Designing an antibody Fv against a Treponema KTSC domain protein

The target was a KTSC domain-containing protein from Treponema, possibly a single domain of the full protein.

Target sequence: MTRDEFKVLVEVRRSFDFNLLGKTWMLNVERTSDGGTEILFGEQYSVPEHYENFTHLMADARVGNKFLREALTDIQ

The binding site spanned helices and neighbouring loops, where a few hydrophobic side chains lay among many charged and polar ones. The binder was an antibody Fv, made of the variable domains of a heavy chain (HC) and a light chain (LC). Residues were numbered sequentially along each chain rather than by an antibody scheme.

Starting design: VH: DVQLQESGPSLVKPSQTLSLTCSVTGDTIGIDFWSWIRKFPGNRLEYMGYVYDDEDTYYNPSLKSRISITRDTSKNQYYLDLNSVTTEDTATYYCANASGYYWGQGTLVTVSA VL: DIVLTQSPATLSVTPGNSVSLSCRASQSVQENLHWYQQKSHESPRLLIKFADTLESGIPSRFSGSGSGTDFTLSINSVETEDFGMYFCQQENYLQVTFGGGTKLEIK

Structure prediction before any mutation:
Amino acid sequence: MTRDEFKVLVEVRRSFDFNLLGKTWMLNVERTSDGGTEILFGEQYSVPEHYENFTHLMADARVGNKFLREALTDIQ
Amino acid sequence: DVQLQESGPSLVKPSQTLSLTCSVTGDTIGIDFWSWIRKFPGNRLEYMGYVYDDEDTYYNPSLKSRISITRDTSKNQYYLDLNSVTTEDTATYYCANASGYYWGQGTLVTVSA
Amino acid sequence: DIVLTQSPATLSVTPGNSVSLSCRASQSVQENLHWYQQKSHESPRLLIKFADTLESGIPSRFSGSGSGTDFTLSINSVETEDFGMYFCQQENYLQVTFGGGTKLEIK
Repeated sequence: MTRDEFKVLVEVRRSFDFNLLGKTWMLNVERTSDGGTEILFGEQYSVPEHYENFTHLMADARVGNKFLREALTDIQ
Repeated sequence: DVQLQESGPSLVKPSQTLSLTCSVTGDTIGIDFWSWIRKFPGNRLEYMGYVYDDEDTYYNPSLKSRISITRDTSKNQYYLDLNSVTTEDTATYYCANASGYYWGQGTLVTVSA
Repeated sequence: DIVLTQSPATLSVTPGNSVSLSCRASQSVQENLHWYQQKSHESPRLLIKFADTLESGIPSRFSGSGSGTDFTLSINSVETEDFGMYFCQQENYLQVTFGGGTKLEIK
């Protein structure tokens, strides 16, 4: 999956899972109390990390010992 | 097979704008964070900033009033503009992707009257 | 505003001996600490990502450890090609800072 395809998926689906590196990962776009949005991302059954937006997710999110941005092509 | 190469002047006069180009081959620039880093005499590294999307940039606060980082996806290039240079801006300038896998060879820029 | 302090500034070693290089952060960076090598007249080279993950193609004599504020790069049995500068780097939202560097030189 390309970065642009993943960005569209986040913007359109707002809640989905995917398989990557032998694990299942969960992504949810949620509203914040101030009326904005945030992205929750993490391994299935784990406490997710919080990201302000797609750019922050791409900048910081990890899948094991890789950045998520580096592993998008491996999404199953 | 991603390769980065810096280009631009090697000598700039004080008060002028330093303008550098990073040419990227082997991949498209539209999908990554692209950075400028400089190394001063004495081996100190300074992260200058990045461009990600046309509207998503970061600039080091120490440079924020003088720096602009832009890109041109049609040429597969991104750029550094540093205004109002002084001799303290003499350094080797590198372009790199933000994850640090791909670096240009570096270009020495001397700021001298 | 995270400051990375590397020590020592210069480390002299006879090839074959082992060394450890220190990087201390002014506040916790969790595991988001990376190590680079820069030899004379070369561009920086990524050695270690996320404190302890050895990059592909890096010799196994290099290793990293630590989390939070205190990090160590170890070189087991230093070889002549290992001399040069070593930098730690942290990132938060890709707002990057580098340490001041450690020069590894022949004793």

All structures and binding outcomes here were computed predictions, not measurements.

In the starting model, HC Phe33 lay against target Thr55, Met58, Ala59 and Arg69, with HC Tyr52 and HC Asp56 also meeting target Thr55. LC Phe50 covered a target loop at Arg62, Asn65, Lys66 and Phe67, while LC Tyr93 reached target Asn53, Thr55, His56 and Asp60. Each candidate was made from, and compared with, the best design so far, called the reference.

Candidate 1. The predicted verdict on HC Y101K/LC T53V was improved binding. HC Tyr101, in CDR-H3, had rested against target Glu70 and hydrogen-bonded to it, whereas the lysine made no lasting contact. In CDR-L2, LC Val53 lay against target Asn65 as the threonine had, with a methyl group in place of the hydroxyl. Elsewhere, HC Ser99 gained contact with target Phe67 but lost its hydrogen bond to target Arg69. HC Ile31 also eased away from target Arg3, and LC Lys49 lost its salt bridge to target Glu70. These contacts did not readily explain the gain, and neither mutation could be credited alone. Both were carried forward.

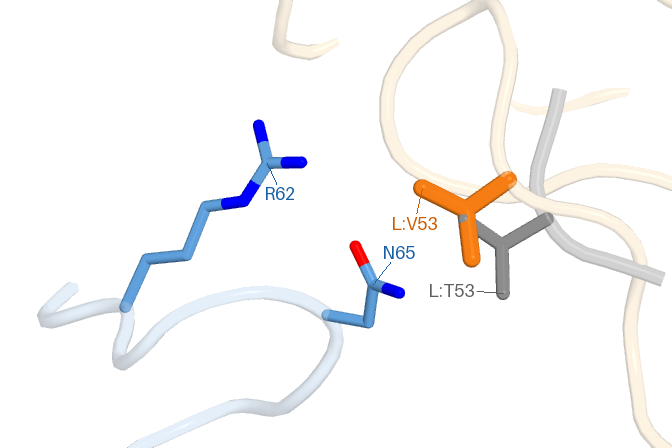
LC T53V beside target Arg62 and Asn65, with the old side chain in gray, the new one in orange and the target's residues in blue. Throughout, dashed lines are the polar contacts of just the one model drawn; some don't hold up in repeat predictions, and the text doesn't count them.

Candidate 2. Following LC F50Y, the binder was expected to hold the target far less tightly. LC Phe50, in CDR-L2, had nestled against target Arg62, Asn65, Lys66 and Phe67, but with tyrosine the complex could not be modelled reliably. Tyrosine adds only a hydroxyl to the ring, so the loop may have lacked either the room or a hydrogen-bonding partner for it. The phenylalanine stayed.

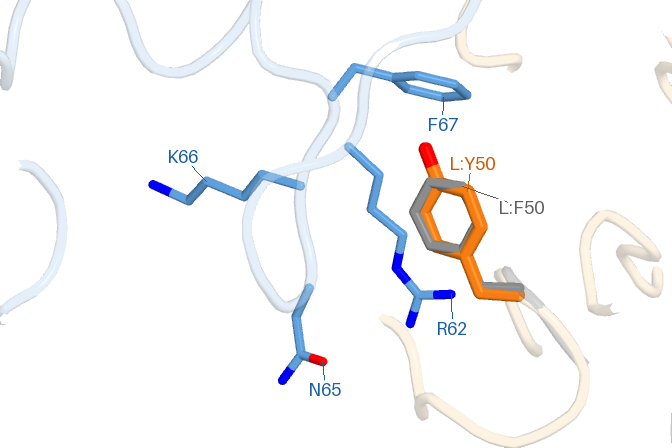
LC F50Y, overlaid on the earlier design's pose, with target Arg62, Asn65, Lys66 and Phe67.

Candidate 3. The HC D53P/LC N92S variant was predicted to bind much more weakly than the reference. HC Asp53, in CDR-H2, had formed a salt bridge with target Lys7 in the starting design but had no persistent contact in the reference. LC Asn92, in CDR-L3, only grazed target Asp60. The variant gave no dependable bound structure, which such sparse contacts could not explain. Proline restricts the backbone and removes its amide hydrogen, so a distorted CDR-H2 was one possibility, although this pair could not separate the two effects. Neither mutation was kept.

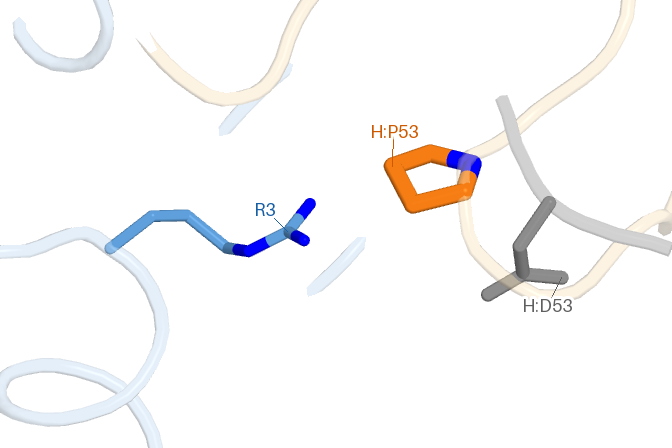
HC D53P, superimposed on the earlier design's pose, near target Arg3.

Candidate 4. The computed interface for LC F50L was far worse than that of the reference. Leucine kept this CDR-L2 position hydrophobic but removed the flat ring that had lain against target Arg62, Asn65, Lys66 and Phe67, and the binder's placement became uncertain. Taken with the tyrosine result, this suggested that the loop suited the particular shape of phenylalanine, with neither hydrophobicity nor an aromatic ring being enough. The reference was unchanged.

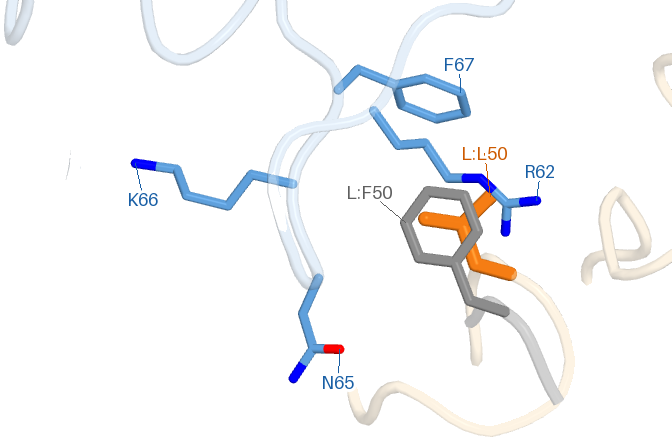
LC F50L with target Arg62, Asn65, Lys66 and Phe67.

Candidate 5. For HC D53P/LC E91Q, the modelled verdict was sharply reduced binding. LC Glu91, in CDR-L3, had leaned on target Phe67, while HC Asp53 had no stable partner on the target. No trustworthy complex emerged to show new contacts. Glutamine keeps roughly the shape of glutamate while removing its charge. Because the proline had now appeared in two poor candidates, it was the stronger suspect, though it had not been tested alone. The pair was dropped.

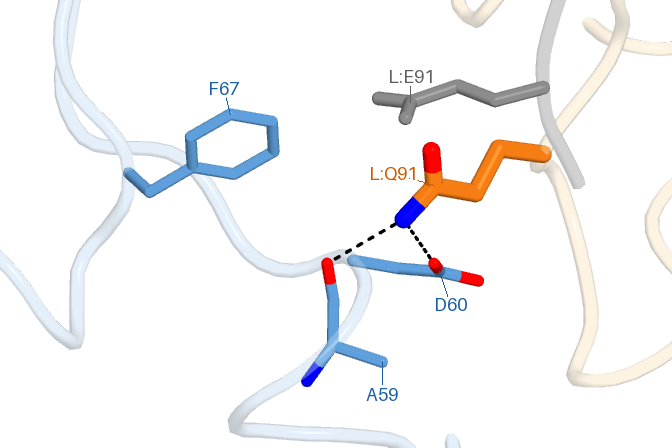
LC E91Q near target Ala59, Asp60 and Phe67.

Candidate 6. After HC G30W/LC K49H, the Fv was predicted to bind far less tightly. HC Gly30, in CDR-H1, had hydrogen-bonded through its backbone to target Arg3, and the framework residue LC Lys49 had just brushed target Asn65. The variant could not be placed on the target with confidence. Tryptophan may have crowded CDR-H1, or histidine may have disturbed the neighbouring LC Phe50, but the two effects could not be told apart. Both mutations were discarded.

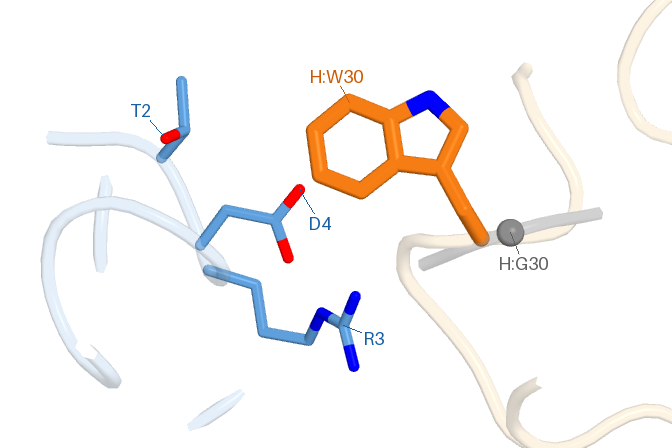
HC G30W beside target Thr2, Arg3 and Asp4.

Candidate 7. The HC Y52V/D56E variant was expected to bind much less tightly than the reference. Both positions lay in CDR-H2. HC Tyr52 had hydrogen-bonded to target Arg3 and pressed against target Thr55 and Met58, while HC Asp56 had touched and hydrogen-bonded to target Thr55. The variant had no well-defined binding mode. Valine lacks the reach and hydroxyl of tyrosine, and glutamate holds its carboxylate one carbon farther out than aspartate, so either could have spoiled the fit around this target helix. The reference stood.

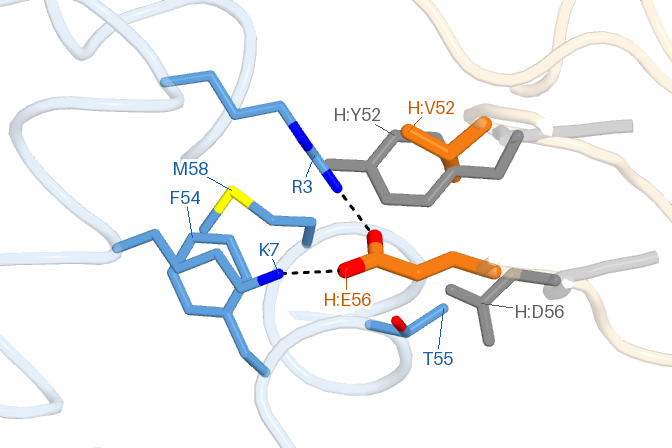
HC Y52V/D56E with target Arg3, Lys7, Phe54, Thr55 and Met58.

Candidate 8. The predicted interface for LC F50D/Y93Q fell far below that of the reference. LC Tyr93, in CDR-L3, had lain against target Glu52 and His56, with a hydrogen bond to target Asn53 and another from its backbone to target Asp60. Glutamine can form hydrogen bonds but offers no broad ring. Aspartate, meanwhile, put a small charged group where LC Phe50 had covered the target loop around Phe67. No reliable complex was obtained, and neither mutation was retained. Given the earlier results, losing LC Phe50 may have been enough, leaving the cost of LC Y93Q unknown.

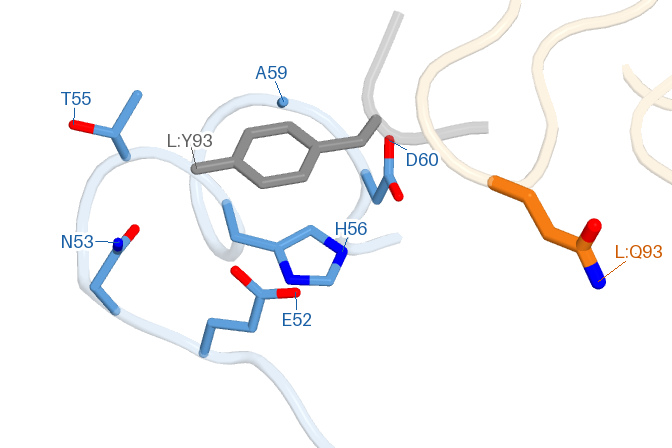
LC Y93Q, laid onto the earlier design's pose, with target Glu52, Asn53, Thr55, His56, Ala59 and Asp60.

Candidate 9. The computed verdict on HC D56Y/LC N92Y was greatly reduced binding. The first mutation removed the CDR-H2 aspartate that had hydrogen-bonded to target Thr55. The second enlarged a CDR-L3 residue that had only skimmed target Asp60. Either ring might have been too bulky for a place held by a short polar side chain, but the model was too uncertain to show this. Both were set aside.

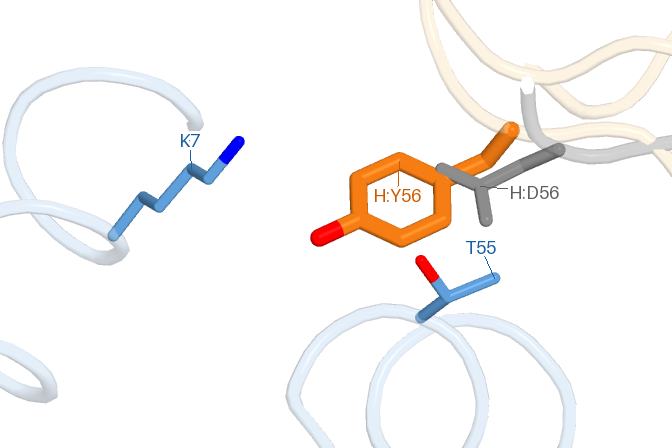
HC D56Y near target Lys7 and Thr55.

Candidate 10. Following HC S99D, the binder was predicted to hold the target less tightly. HC Ser99, in CDR-H3, had contacted target Phe67 and hydrogen-bonded to target Glu70. The aspartate instead formed a salt bridge with target Arg69, but also brought its negative charge close to that of target Glu70. Elsewhere, HC Asp32 gained packing and a salt bridge with target Arg3, LC Lys49 regained its bridge to target Glu70, and HC Gly30 lost its backbone bond to target Arg3. Repulsion and lost hydrogen bonds plausibly outweighed the new bridges, a reminder to check every neighbour of an added charge. The serine was retained.

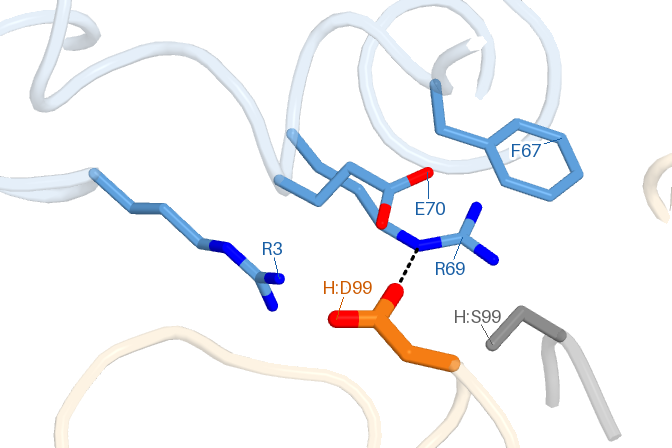
HC S99D with target Arg3, Phe67, Arg69 and Glu70.

Candidate 11. The LC E91Q/N92S variant was predicted to bind more tightly than the reference. In CDR-L3, LC Glu91 had packed against target Phe67, whereas the glutamine only brushed target Phe67 and Arg69. LC Ser92 grazed target Asp60 much as the asparagine had. The contacts did not account for the gain, although removing a charge beside a hydrophobic ring may have lowered the cost of shedding water. Both mutations entered the reference. Each had earlier fared badly alongside HC D53P, which strengthened the inference that the proline caused those losses.

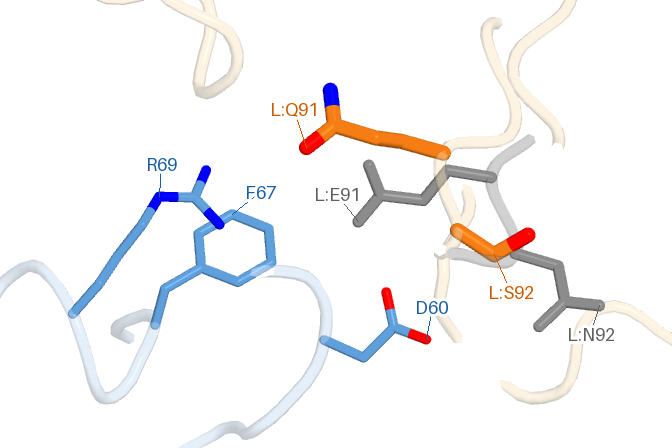
LC E91Q/N92S beside target Asp60, Phe67 and Arg69.

Candidate 12. The modelled interface for HC F33W was much poorer than that of the reference. HC Phe33, in CDR-H1, had fitted against target Thr55, Met58, Ala59 and Arg69, a surface with a nonpolar centre suited to a phenyl ring. With tryptophan, no convincing bound arrangement was found. Its larger double ring probably did not fit the same space, and the mutation was rejected.

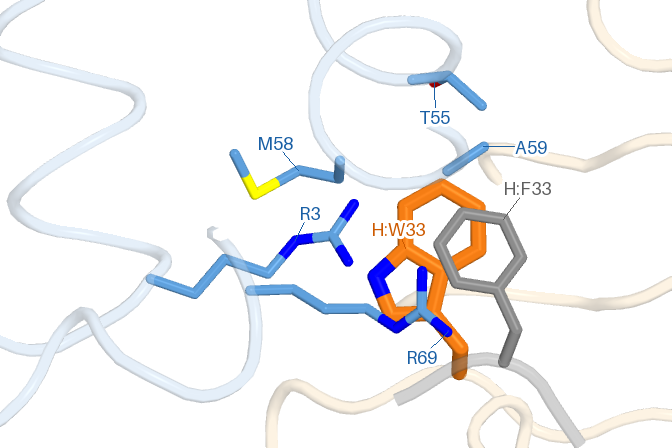
HC F33W with target Arg3, Thr55, Met58, Ala59 and Arg69.

Candidate 13. On LC V53H, the predicted verdict was reduced binding. Histidine at this CDR-L2 position rested on target Asn65 just as valine had, so the contacts left the difference unexplained. A compact, branched side chain, like valine or the original threonine, may have sat more comfortably there than a larger polar ring. Valine remained.

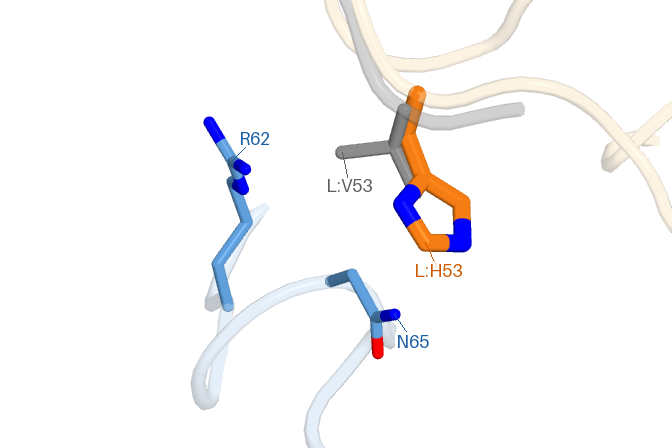
LC V53H beside target Arg62 and Asn65.

Candidate 14. With HC I31Y, the Fv was expected to bind the target more tightly. HC Ile31, in CDR-H1, had made only glancing contact with target Arg3 and Arg69, whereas tyrosine packed against target Arg3. An aromatic ring offers a broad face to the long chain and flat charged tip of arginine, which may explain the improvement. Made alone, this mutation could be credited with the gain, and it was carried forward.

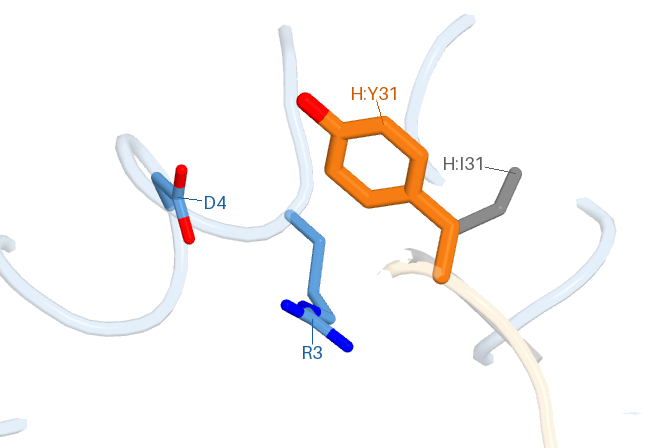
HC I31Y next to target Arg3 and Asp4.

Candidate 15. The HC G30N/A98L variant was computed to bind more tightly than the reference. In CDR-H1, the backbone hydrogen bond from HC Gly30 to target Arg3 disappeared, and the asparagine found no regular partner on the target. In CDR-H3, HC Leu98 touched target Arg69 only lightly, as alanine had, but the adjacent HC Ser99 regained its hydrogen bond to that arginine. The benefit may therefore have come indirectly, through a shift in the loops, and could not be assigned to either mutation. Both were kept.

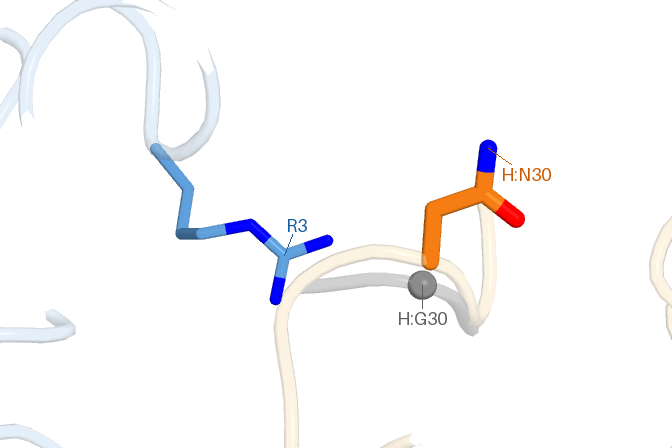
HC G30N near target Arg3.

Candidate 16. The predicted interface for HC F33L/D56L was far worse than that of the reference. One leucine replaced the CDR-H1 ring that had met target Thr55, Met58, Ala59 and Arg69. The other replaced the CDR-H2 aspartate with a side chain unable to hydrogen-bond to target Thr55. The complex could no longer be predicted with confidence, and either loss might have been responsible. Neither mutation was adopted.

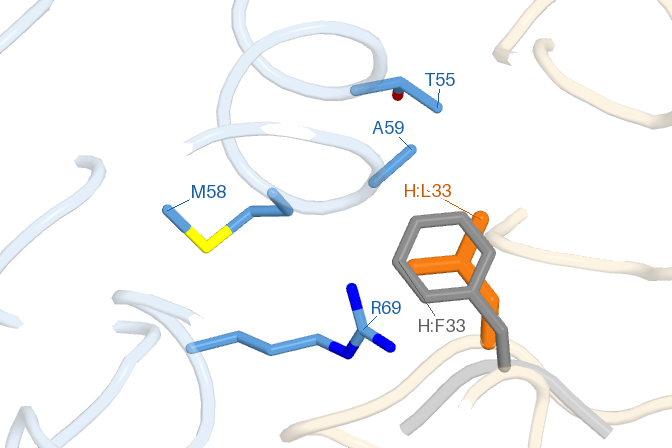
HC F33L with target Thr55, Met58, Ala59 and Arg69.

The best design overall was candidate 15, which carried HC G30N/I31Y/A98L/Y101K and LC T53V/E91Q/N92S. It was predicted to bind far better than the starting design, and its interface was modelled with confidence.

Final design: VH: DVQLQESGPSLVKPSQTLSLTCSVTGDTINYDFWSWIRKFPGNRLEYMGYVYDDEDTYYNPSLKSRISITRDTSKNQYYLDLNSVTTEDTATYYCANLSGKYWGQGTLVTVSA VL: DIVLTQSPATLSVTPGNSVSLSCRASQSVQENLHWYQQKSHESPRLLIKFADVLESGIPSRFSGSGSGTDFTLSINSVETEDFGMYFCQQQSYLQVTFGGGTKLEIK

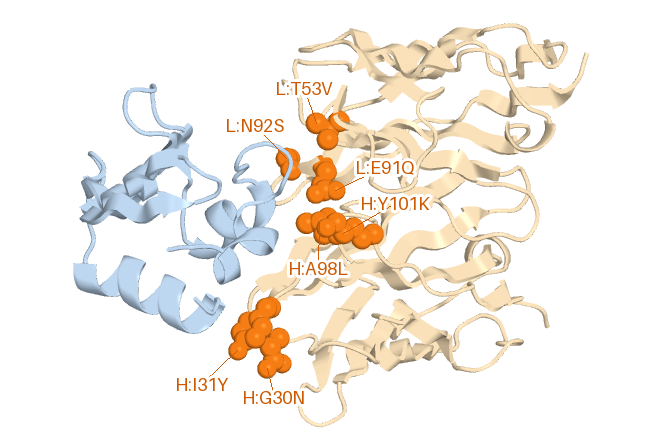
The whole final complex, with the target in pale blue, the binder in pale orange and the side chains that differ from the start as orange spheres.

The predictions favored an interface built on two phenylalanines: HC Phe33 against target Thr55, Met58, Ala59 and Arg69, and LC Phe50 against the target loop at Arg62, Asn65, Lys66 and Phe67. Around them, HC Tyr52 covered target Thr55 and Met58, the short HC Asp56 hydrogen-bonded to target Thr55, and LC Tyr93 combined ring packing with hydrogen bonds to target Asn53 and Asp60. These three were changed only in pairs of mutations, so their individual requirements were less certain.

Toward the target's charged residues, the predictions favored a tyrosine at HC position 31 against target Arg3 and Asp4, and a small, neutral serine at HC position 99 that bonded to both target Arg69 and Glu70. The final model also had salt bridges from HC Asp32 to target Arg69 and from LC Glu31 to target Arg62, though neither position was varied. A compact valine at LC position 53 and neutral polar residues at LC positions 91 and 92 accompanied better predicted binding. The changes to avoid were replacing either phenylalanine, even with another aromatic residue, placing a negative charge beside target Glu70 and, most likely, putting proline at HC position 53.